# Mutating a nanobody against choline kinase

Target, choline kinase (possibly a single domain of it): MKAVILTAGQGTRLRPMTDDFPKCLIPVNGKPIIQYQLECIEKNGIGECIIVVGFKGEMVERHLGSQFGNTKLIYIKNDWFKETNNIYSLWLARHHLLEDIILLEGDVLFKPHLLEEIQRSPHPNLAVVDKFQSPMNGTIISANSGFATDMILKINQPVDFDYRDALKTVNIYTFSRATLQDHLLPALEVLVSEGQTDQFYERAIAQLIAQGDLLLATHLIGNGNWAEIDELEDLRKAEEIVARWAN

Starting nanobody (numbered sequentially along the chain, as is the target): QVQLQESGGGLVQAGGSLRLSCAVSGSNFRPGAMGWYRQAPGKQREFVASIGTSGRTKYRDSVKGRFTISRDNAKNTVYLQMNSLKPEDTAVYYCNALVELLGPIFVLELYWGQGTQVTVSS

Backbone model:
């Protein structure tokens, strides 16, 4: 199993903090966001982590080097980070996706035991989710009996959408080698070849669910067990949440 | 080691003005973005304003047009000019700075000041 961290973006909503520095290196309680992730990856016996960098990627490489504990770090550069989104970053990593993966975004913090929990799952493909609560924003999943029935990106959510049973994606996934080879990578190739490089990779996942080509289990992480760092206000909230995990 | 020292807090009547200062001191460092947060009694600490090295600013909506953040890069000092103060602006104001520590490895740290009390009477 390999880990994949997508962290090429400019972090424009965290400006001016991200004017000169990549989002993943911003410290939370004295530790960079990506370091929390790498500690969990290394602790769970994952021997390789693919890190897709873009904006200020040289700083990421200088900070982390080529090894984190027992985990080898492999960098892939998205030189088109201004014009593309995470679908393209994931596509650039395609030649390293030859086994089961854990897929992460470089702006999410999560409870210390999450990766242990999802590695114990019997399901080959899994999405980490939380119950939707205002003011959450982004991609949602409708599920039945613990499996996704629909994945609905923000742009496709009507103003009167009923969120009562909706699940918010945490942007943490596992995919089996077979799913990557037979479904996800081919779907990414089609979208990228059609010029759809400014999209979220979740568009490919949503398409596969709608086509019946992907059985995606849900893993409920729970309120207070994760934080997304998108804006300056999120940083303060993340510090409080992470501090509670130490107790 | 890097330290932040705040000054300029105090008691002021509604409609008045205060100017806060926060100096970043130490050796072998380069400050990046600097900012101000506040915490009222019984409330969570909230963002007020921030400023980057090139002068890019961001403000909390409730303070836009009343507060102005500025910095002096030669003095490593950030300022918050607070005009048209309201009783709801009463809080402890904290500065912070995102700092590159200069050395053999790249290190980025977020430092906080001790806070300065601002009290706006009606």
């Amino acid at each position: 199993m390999k880990a994949v961290i997508l962290t090429a973006g400019q972090g424009t909503r965290l400006r001016p903090m991200t004017d000169d520095f990549p989002k993943c290196l911003i410290p939370v309680n004295g530790k960079p966001i990506i370091q929390y992730q790498l500690e969990c990856i290394e602790k769970n016996g994952i021997g390789e982590c693919i890190i897709v960098v873009g904006f200020k990627g040289e700083m990421v490489e200088r900070h982390l080097g080529s090894q984190f504990g027992n985990t080898k770090l492999i960098y892939i550069k998205n030189d088109w980070f201004k014009e593309t989104n995470n679908i393209y970053s994931l596509w650039l990593a395609r030649h390293h996706l030859l086994e089961d993966i854990i897929l992460l975004e470089g702006d999410v913090l999560f409870k210390p035991h999450l990766l242990e929990e999802i590695q114990r799952s019997p399901h080959p493909n899994l999405a980490v989710v939380d119950k939707f609560q205002s003011p959450m924003n982004g991609t949602i999943i409708s599920a039945n009996s613990g499996f996704a029935t629909d994945m609905i990106l923000k742009i496709n959510q009507p103003v009167d959408f009923d969120y009562r049973d909706a699940l918010k994606t945490v942007n943490i996934y596992t995919f089996s080698r077979a799913t990557l080879q037979d479904h996800l990578l081919p779907a990414l190739e089609v979208l990228v070849s059609e010029g759809q490089t400014d999209q979220f990779y979740e568009r490919a996942i949503a398409q596969l669910i709608a086509q019946g080509d992907l059985l995606l289990a849900t893993h409920l992480i729970g309120n207070g067990n994760w934080a997304e760092i998108d804006e300056l206000e999120d940083l303060r909230k993340a510090e409080e949440i992470v501090a509670r995990w130490a107790n | 080691q890097v330290q932040l020292q705040e000054s300029g807090g105090g008691l002021v009547q509604a409609g008045g003005s205060l100017r806060l200062s926060c100096a970043v001191s130490g050796s072998n460092f380069r400050p990046g973005a600097m900012g101000w947060y506040r915490q009222a009694p019984g409330k969570q600490r909230e963002f007020v304003a921030s400023i980057g090295t090139s002068g890019r600013t961001k403000y909390r909506d409730s303070v836009k047009g009343r507060f102005t953040i500025s910095r002096d890069n030669a003095k490593n000092t950030v300022y918050l000019q607070m005009n048209s103060l309201k009783p709801e602006d009463t809080a402890v104001y904290y500065c912070n700075a995102l700092v590159e520590l200069l050395g053999p490895i790249f290190v980025l740290e977020l430092y906080w000041g001790q806070g300065t009390q601002v009290t706006v009477s009606s």

All structures and outcomes here were predicted by computer, and none was measured in an experiment.

## Round 1: A33I and S50W

The first round enlarged two small binder residues. A33, in CDR1, rested against P16 and M17 in a helix of the target, and S50, in CDR2, lay against the same proline. The double mutant scored far below the starting design and could not be placed on the target with confidence. Crowding around target P16 was a plausible cause, especially from a ring as large as tryptophan's, but the two effects could not be separated.

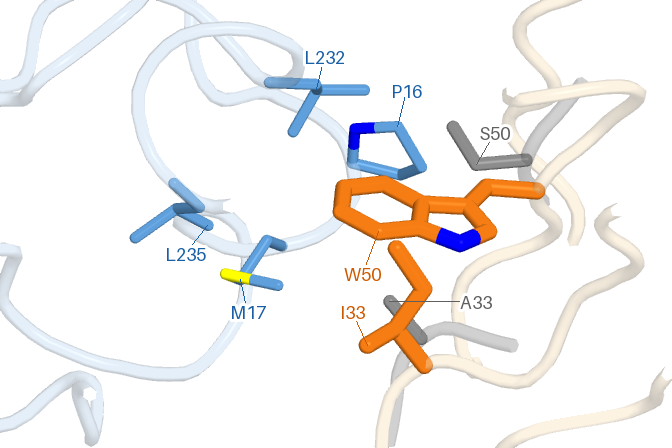
S50W and A33I near target P16 and M17, with old side chains in gray, new ones in orange and target residues in blue. Dashes in these pictures mark polar contacts in a single prediction; the text goes by what most predictions agree on, which may be fewer bonds.

## Round 2: A33S and L110R

Binder A33, next to target P16 and M17, became a polar serine. In CDR3, L110, which only grazed target M17, P27, L235 and E239, became arginine. Predicted affinity was essentially unchanged, so the starting design was kept.

S33 still touched P16 but no longer M17. R110 lay against P27 and formed a salt bridge with E239, while the binder's framework residue R45 stopped packing on target R236. Gains and losses may have cancelled, a reminder that a new salt bridge need not improve a design.

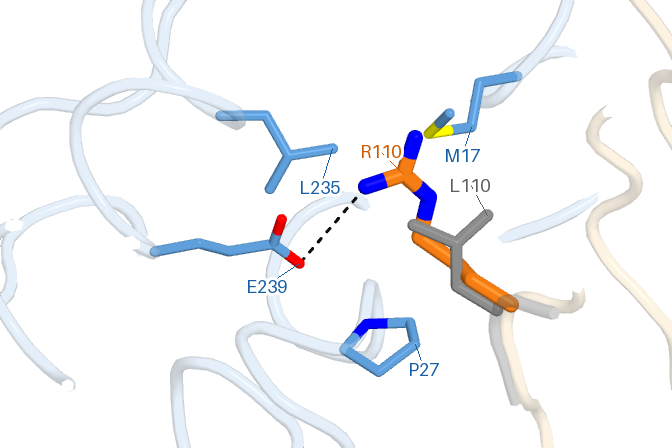
L110R with target M17, P27, L235 and E239.

## Round 3: R56Q and K58D

These mutations removed two positive charges from CDR2. Binder R56 had formed a salt bridge with target D19 and packed along R15, P16 and D19, despite sharing R15's charge. Binder K58 had donated a hydrogen bond to the backbone of target R13.

The pair was computed to be highly unfavorable, and no reliable complex emerged. Glutamine cannot form a salt bridge, and aspartate cannot donate lysine's hydrogen bond, so either loss could have mattered.

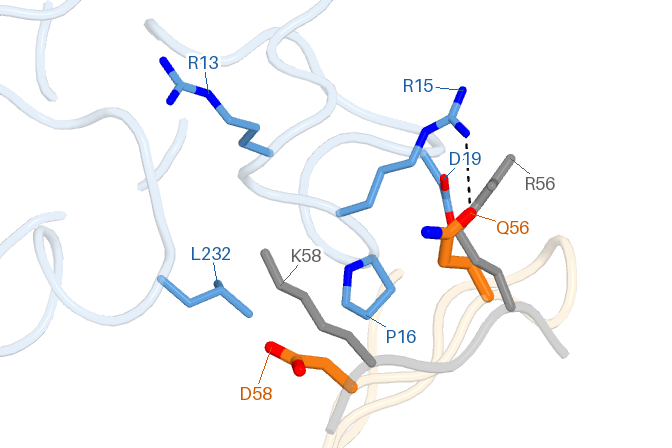
R56Q and K58D beside target R13, R15, P16 and D19.

## Round 4: A33G and G52R

Binder A33 gave up the methyl group it presented to target P16 and M17, while G52, a CDR2 residue just brushing P16 and D19, gained a long, charged side chain. This variant was predicted to bind much worse than the starting design, and its position on the target was uncertain. Arginine might seem a natural partner for D19, but there may have been no room for it. Lost packing or added flexibility at position 33 could also have contributed.

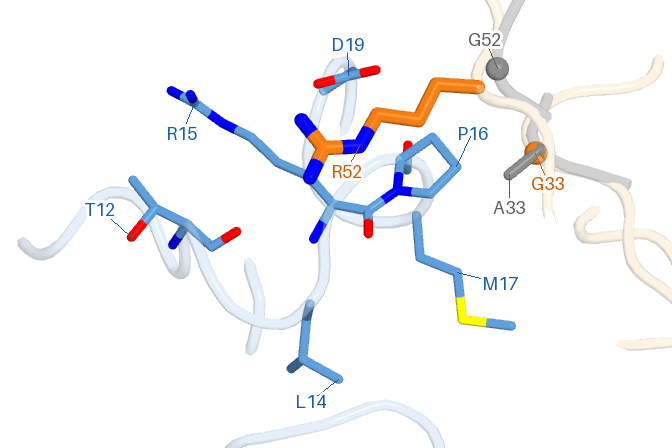
G52R and A33G, with the variant laid onto the earlier design's pose near target R15, P16, M17 and D19.

## Round 5: A33L and L98F

Both mutations added hydrophobic bulk near target M17. Binder A33 touched P16 and M17, and L98 in CDR3 sat against M17, F21 and P27. Predicted affinity decreased sharply, with no dependable binding mode to inspect. The chemistry suited this nonpolar patch, so size or shape was the likelier problem, at one position or both.

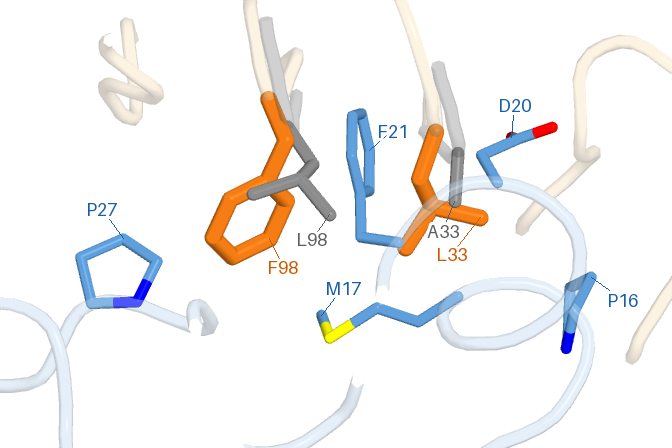
L98F and A33L among target P16, M17, F21 and P27.

## Round 6: L110W

Binder L110, with its marginal reach to target M17, P27, L235 and E239, was replaced by tryptophan. The mutant scored above the starting design and became the best design so far.

W110 packed against M17, P27, L235 and R236 and made a hydrogen bond to the backbone of P27. Binder L108 also came to rest on P27, although binder R45 lost its packing on target R236 and binder K58 lost its bond to target R13. The indole ring probably filled space that leucine had left open, offering both a broad nonpolar face and a hydrogen bond donor. L110W was carried forward.

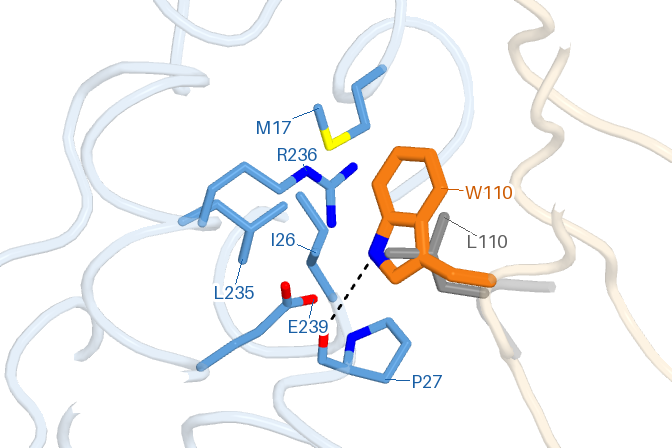
L110W with target M17, I26, P27, L235, R236 and E239.

## Round 7: E100H

In CDR3, binder E100 lay against target F21. Changing it to histidine exchanged a flexible acid for a mostly neutral ring. The mutation was computed to be strongly unfavorable relative to the L110W design, and the prediction gave no trustworthy arrangement of the two chains. The F21 contact alone did not explain this, though glutamate's charge or its influence on the loop's shape may have been important.

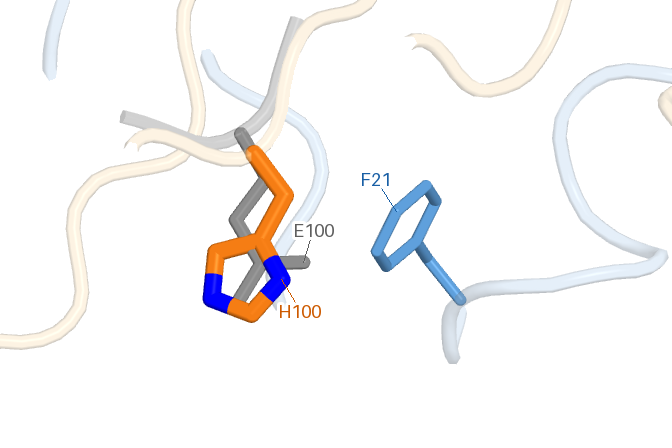
E100H next to target F21.

## Round 8: R56W and W110V

Binder R56, the salt bridge partner of target D19, became tryptophan. At the same time, binder W110, which spanned target M17, P27, L235 and R236, shrank to valine. The variant scored far below the best design so far and lacked a credible docked structure. Either mutation could have been responsible, since tryptophan has no charge to offer D19, and valine has neither the indole's reach nor its donor for the P27 backbone.

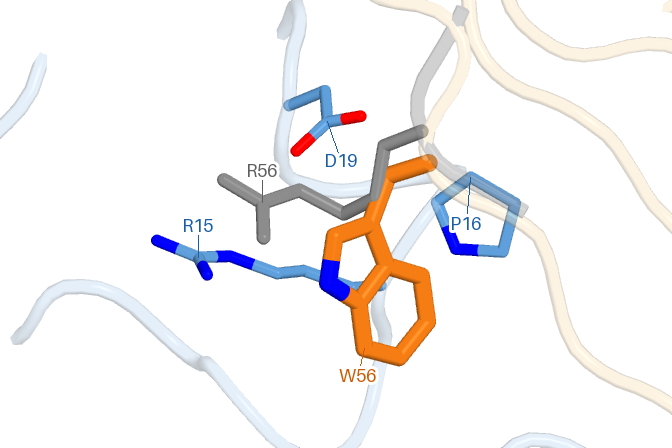
R56W beside target R15, P16 and D19.

## Round 9: K58N

In the best design so far, binder K58 only skimmed target R13, R15 and P16. With asparagine in its place, the nanobody was predicted to bind worse.

N58 stayed in faint contact with R15 and P16 but no longer reached R13, and binder L98 lost its packing on target M17. Such light contacts explained little. The shorter, neutral side chain may have let the binder settle a little differently.

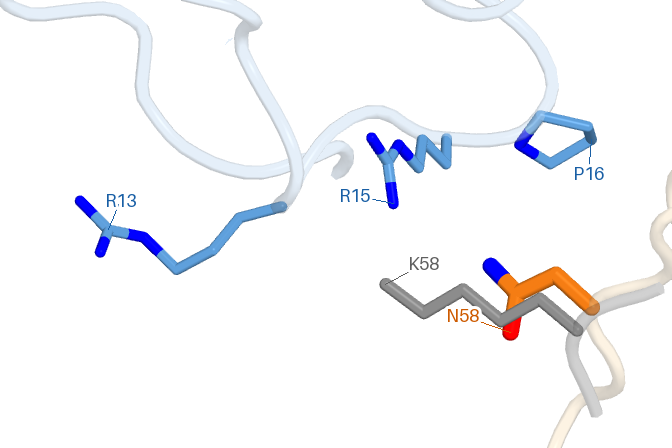
K58N near target R13, R15 and P16.

## Round 10: A33V and I105T

Binder A33, still against target P16 and M17, became valine, and I105, a CDR3 residue with no consistent target contact, became threonine. Predicted affinity increased, and both mutations joined L110W in the best design so far.

V33 kept the packing on P16 and M17. A backbone hydrogen bond now linked it to target D20, and binder T53 gained one as well. T105 remained without a steady partner, but its neighbor F106 left target F21 and L25 and picked up R62. Valine may have fitted snugly where isoleucine and leucine were too long, or threonine may have reshaped CDR3. Neither was tried alone.

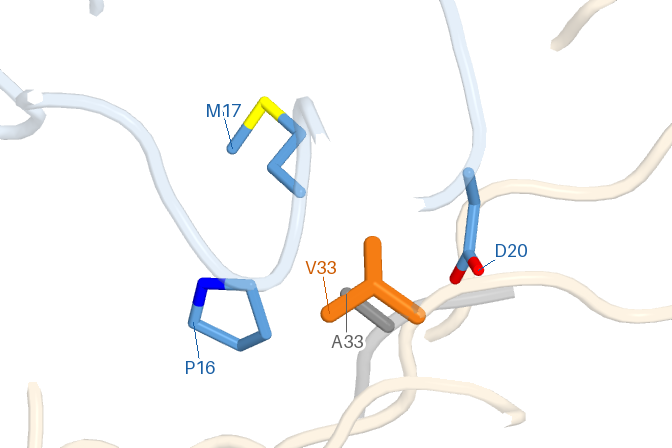
A33V with target P16, M17 and D20.

## Round 11: R56K and L108G

Lysine preserved the charge of binder R56, which paired with target D19. Glycine removed the side chain of L108, a CDR3 residue resting on target F21, L25 and P27. Together they were predicted to bind far worse than the best design so far, and no convincing complex was found. Stripping away leucine presumably exposed a hydrophobic patch and loosened the loop, but lysine may also have been a poor substitute for arginine's flat guanidinium group.

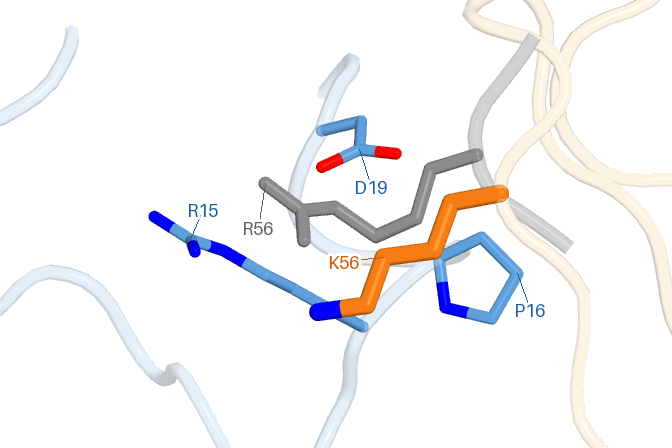
R56K alongside target R15, P16 and D19.

## Round 12: G52Y

Binder G52, now in glancing contact with target P16 and D20, was changed to tyrosine. This single mutation scored far below the best design so far, leaving the binding mode unresolved. Together with round 4, it suggested that position 52 could not accept a large side chain, whether charged or aromatic. Glycine may have let CDR2 approach the target helix closely.

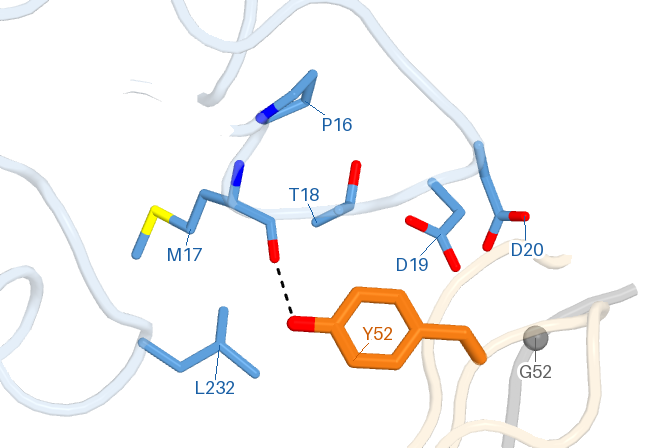
G52Y near target P16, M17, D19 and D20.

## Round 13: L98I and F106V

Two CDR3 residues became beta-branched. Binder L98 had packed on target F21 and P27. Binder F106 had covered target M59, R62 and H63, with a backbone hydrogen bond to H63. The combination was computed to be unfavorable.

I98 touched M17 and F21 but lost P27. V106 retained R62, H63 and the hydrogen bond but no longer reached M59. A smaller surface at 106 or an altered shape at 98 could have accounted for the decline.

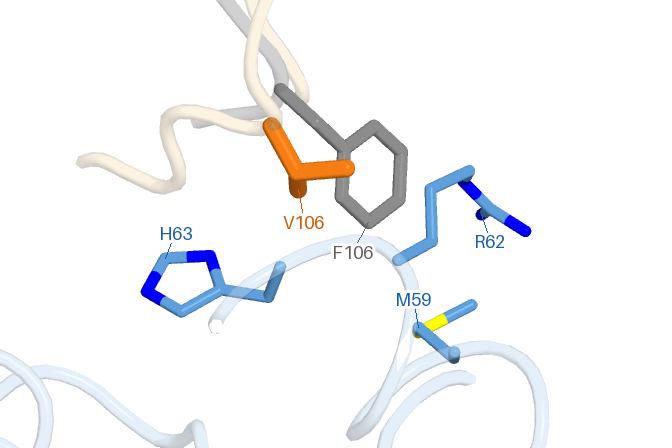
F106V against target M59, R62 and H63.

## Round 14: V107N and L108V

In CDR3, binder V107, which lightly touched target H63, became polar, and L108, seated on target F21, L25 and P27, was shortened. Predicted affinity decreased steeply, and the variant could not be positioned reliably. As in round 11, a smaller residue at 108 accompanied a large drop, which suggested that leucine's reach mattered. Asparagine could equally have disturbed the loop.

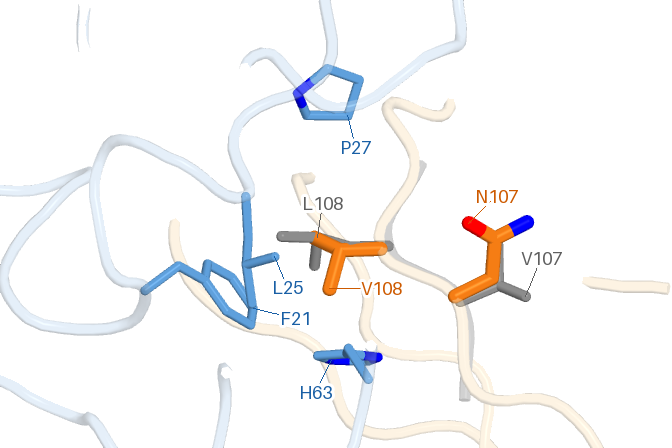
L108V and V107N near target F21, L25, P27 and H63.

## Round 15: S50A, I51M and F106Y

Binder S50 and I51 in CDR2, both by now at the fringe of target P16, became alanine and methionine. Binder F106, lying on target M59, R62 and H63, gained a hydroxyl group. The triple mutant scored above the best design so far, and all three mutations were kept.

A50 and M51 still only grazed P16. Y106 packed on R62 and H63 but gave up M59 and the backbone hydrogen bond. Elsewhere, binder E100 packed against H63 and hydrogen bonded to it, and the framework residue Y37 hydrogen bonded to target R236. The benefit may have come from a small resettling of the interface, and it could not be assigned to any one mutation.

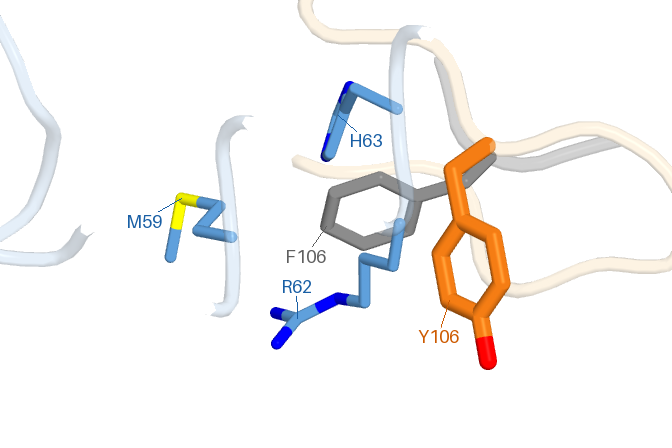
F106Y with target M59, R62 and H63.

## The resulting design

The best design overall came from round 15: QVQLQESGGGLVQAGGSLRLSCAVSGSNFRPGVMGWYRQAPGKQREFVAAMGTSGRTKYRDSVKGRFTISRDNAKNTVYLQMNSLKPEDTAVYYCNALVELLGPTYVLEWYWGQGTQVTVSS

It carried A33V, S50A, I51M, I105T, F106Y and L110W. It was predicted to bind far better than the starting nanobody, although confidence in its modelled interface was only moderate.

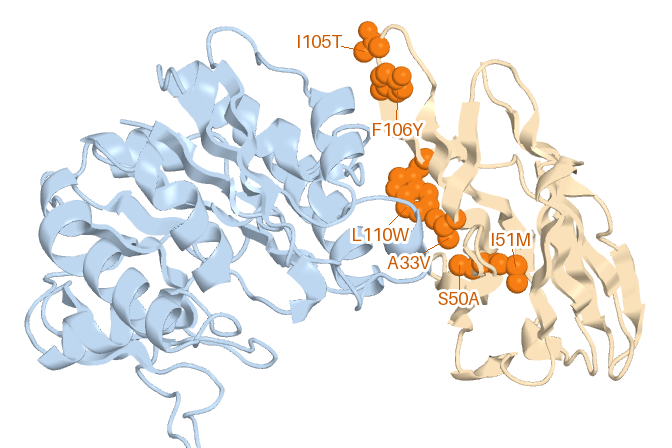
The final complex, with the target in pale blue, the binder in pale orange and side chains that differ from the start as orange spheres.

## What the predictions favored for this target

The predictions favored close hydrophobic coverage of target M17, F21, L25, P27 and L235, supplied by binder L98, L108 and W110. Tryptophan at 110, which also bonded to the P27 backbone, was the only improvement traced to a single mutation. Variants that shortened L108 or replaced L98 fared worse, though each carried another mutation.

Around target P16, the predictions favored compact binder residues: valine at 33, alanine or serine at 50, and glycine at 52. Larger side chains there appeared best avoided. The neighboring acids were met by binder T53, hydrogen bonded to D20, and R56, salt bridged to D19. Every variant lacking R56 scored far lower, although none changed it alone. At binder position 58, lysine was preferred to asparagine.

Target R62 and H63 were matched by an aromatic ring at binder position 106 and an acid at 100. In the final model E100 formed a salt bridge with R62, and replacing it with histidine had earlier been very costly. The binder's framework completed the interface, with F47 on target L232 and Y37 bonded to target R236. Overall, the predictions favored keeping these polar partners and adding bulk only where the target left room for it.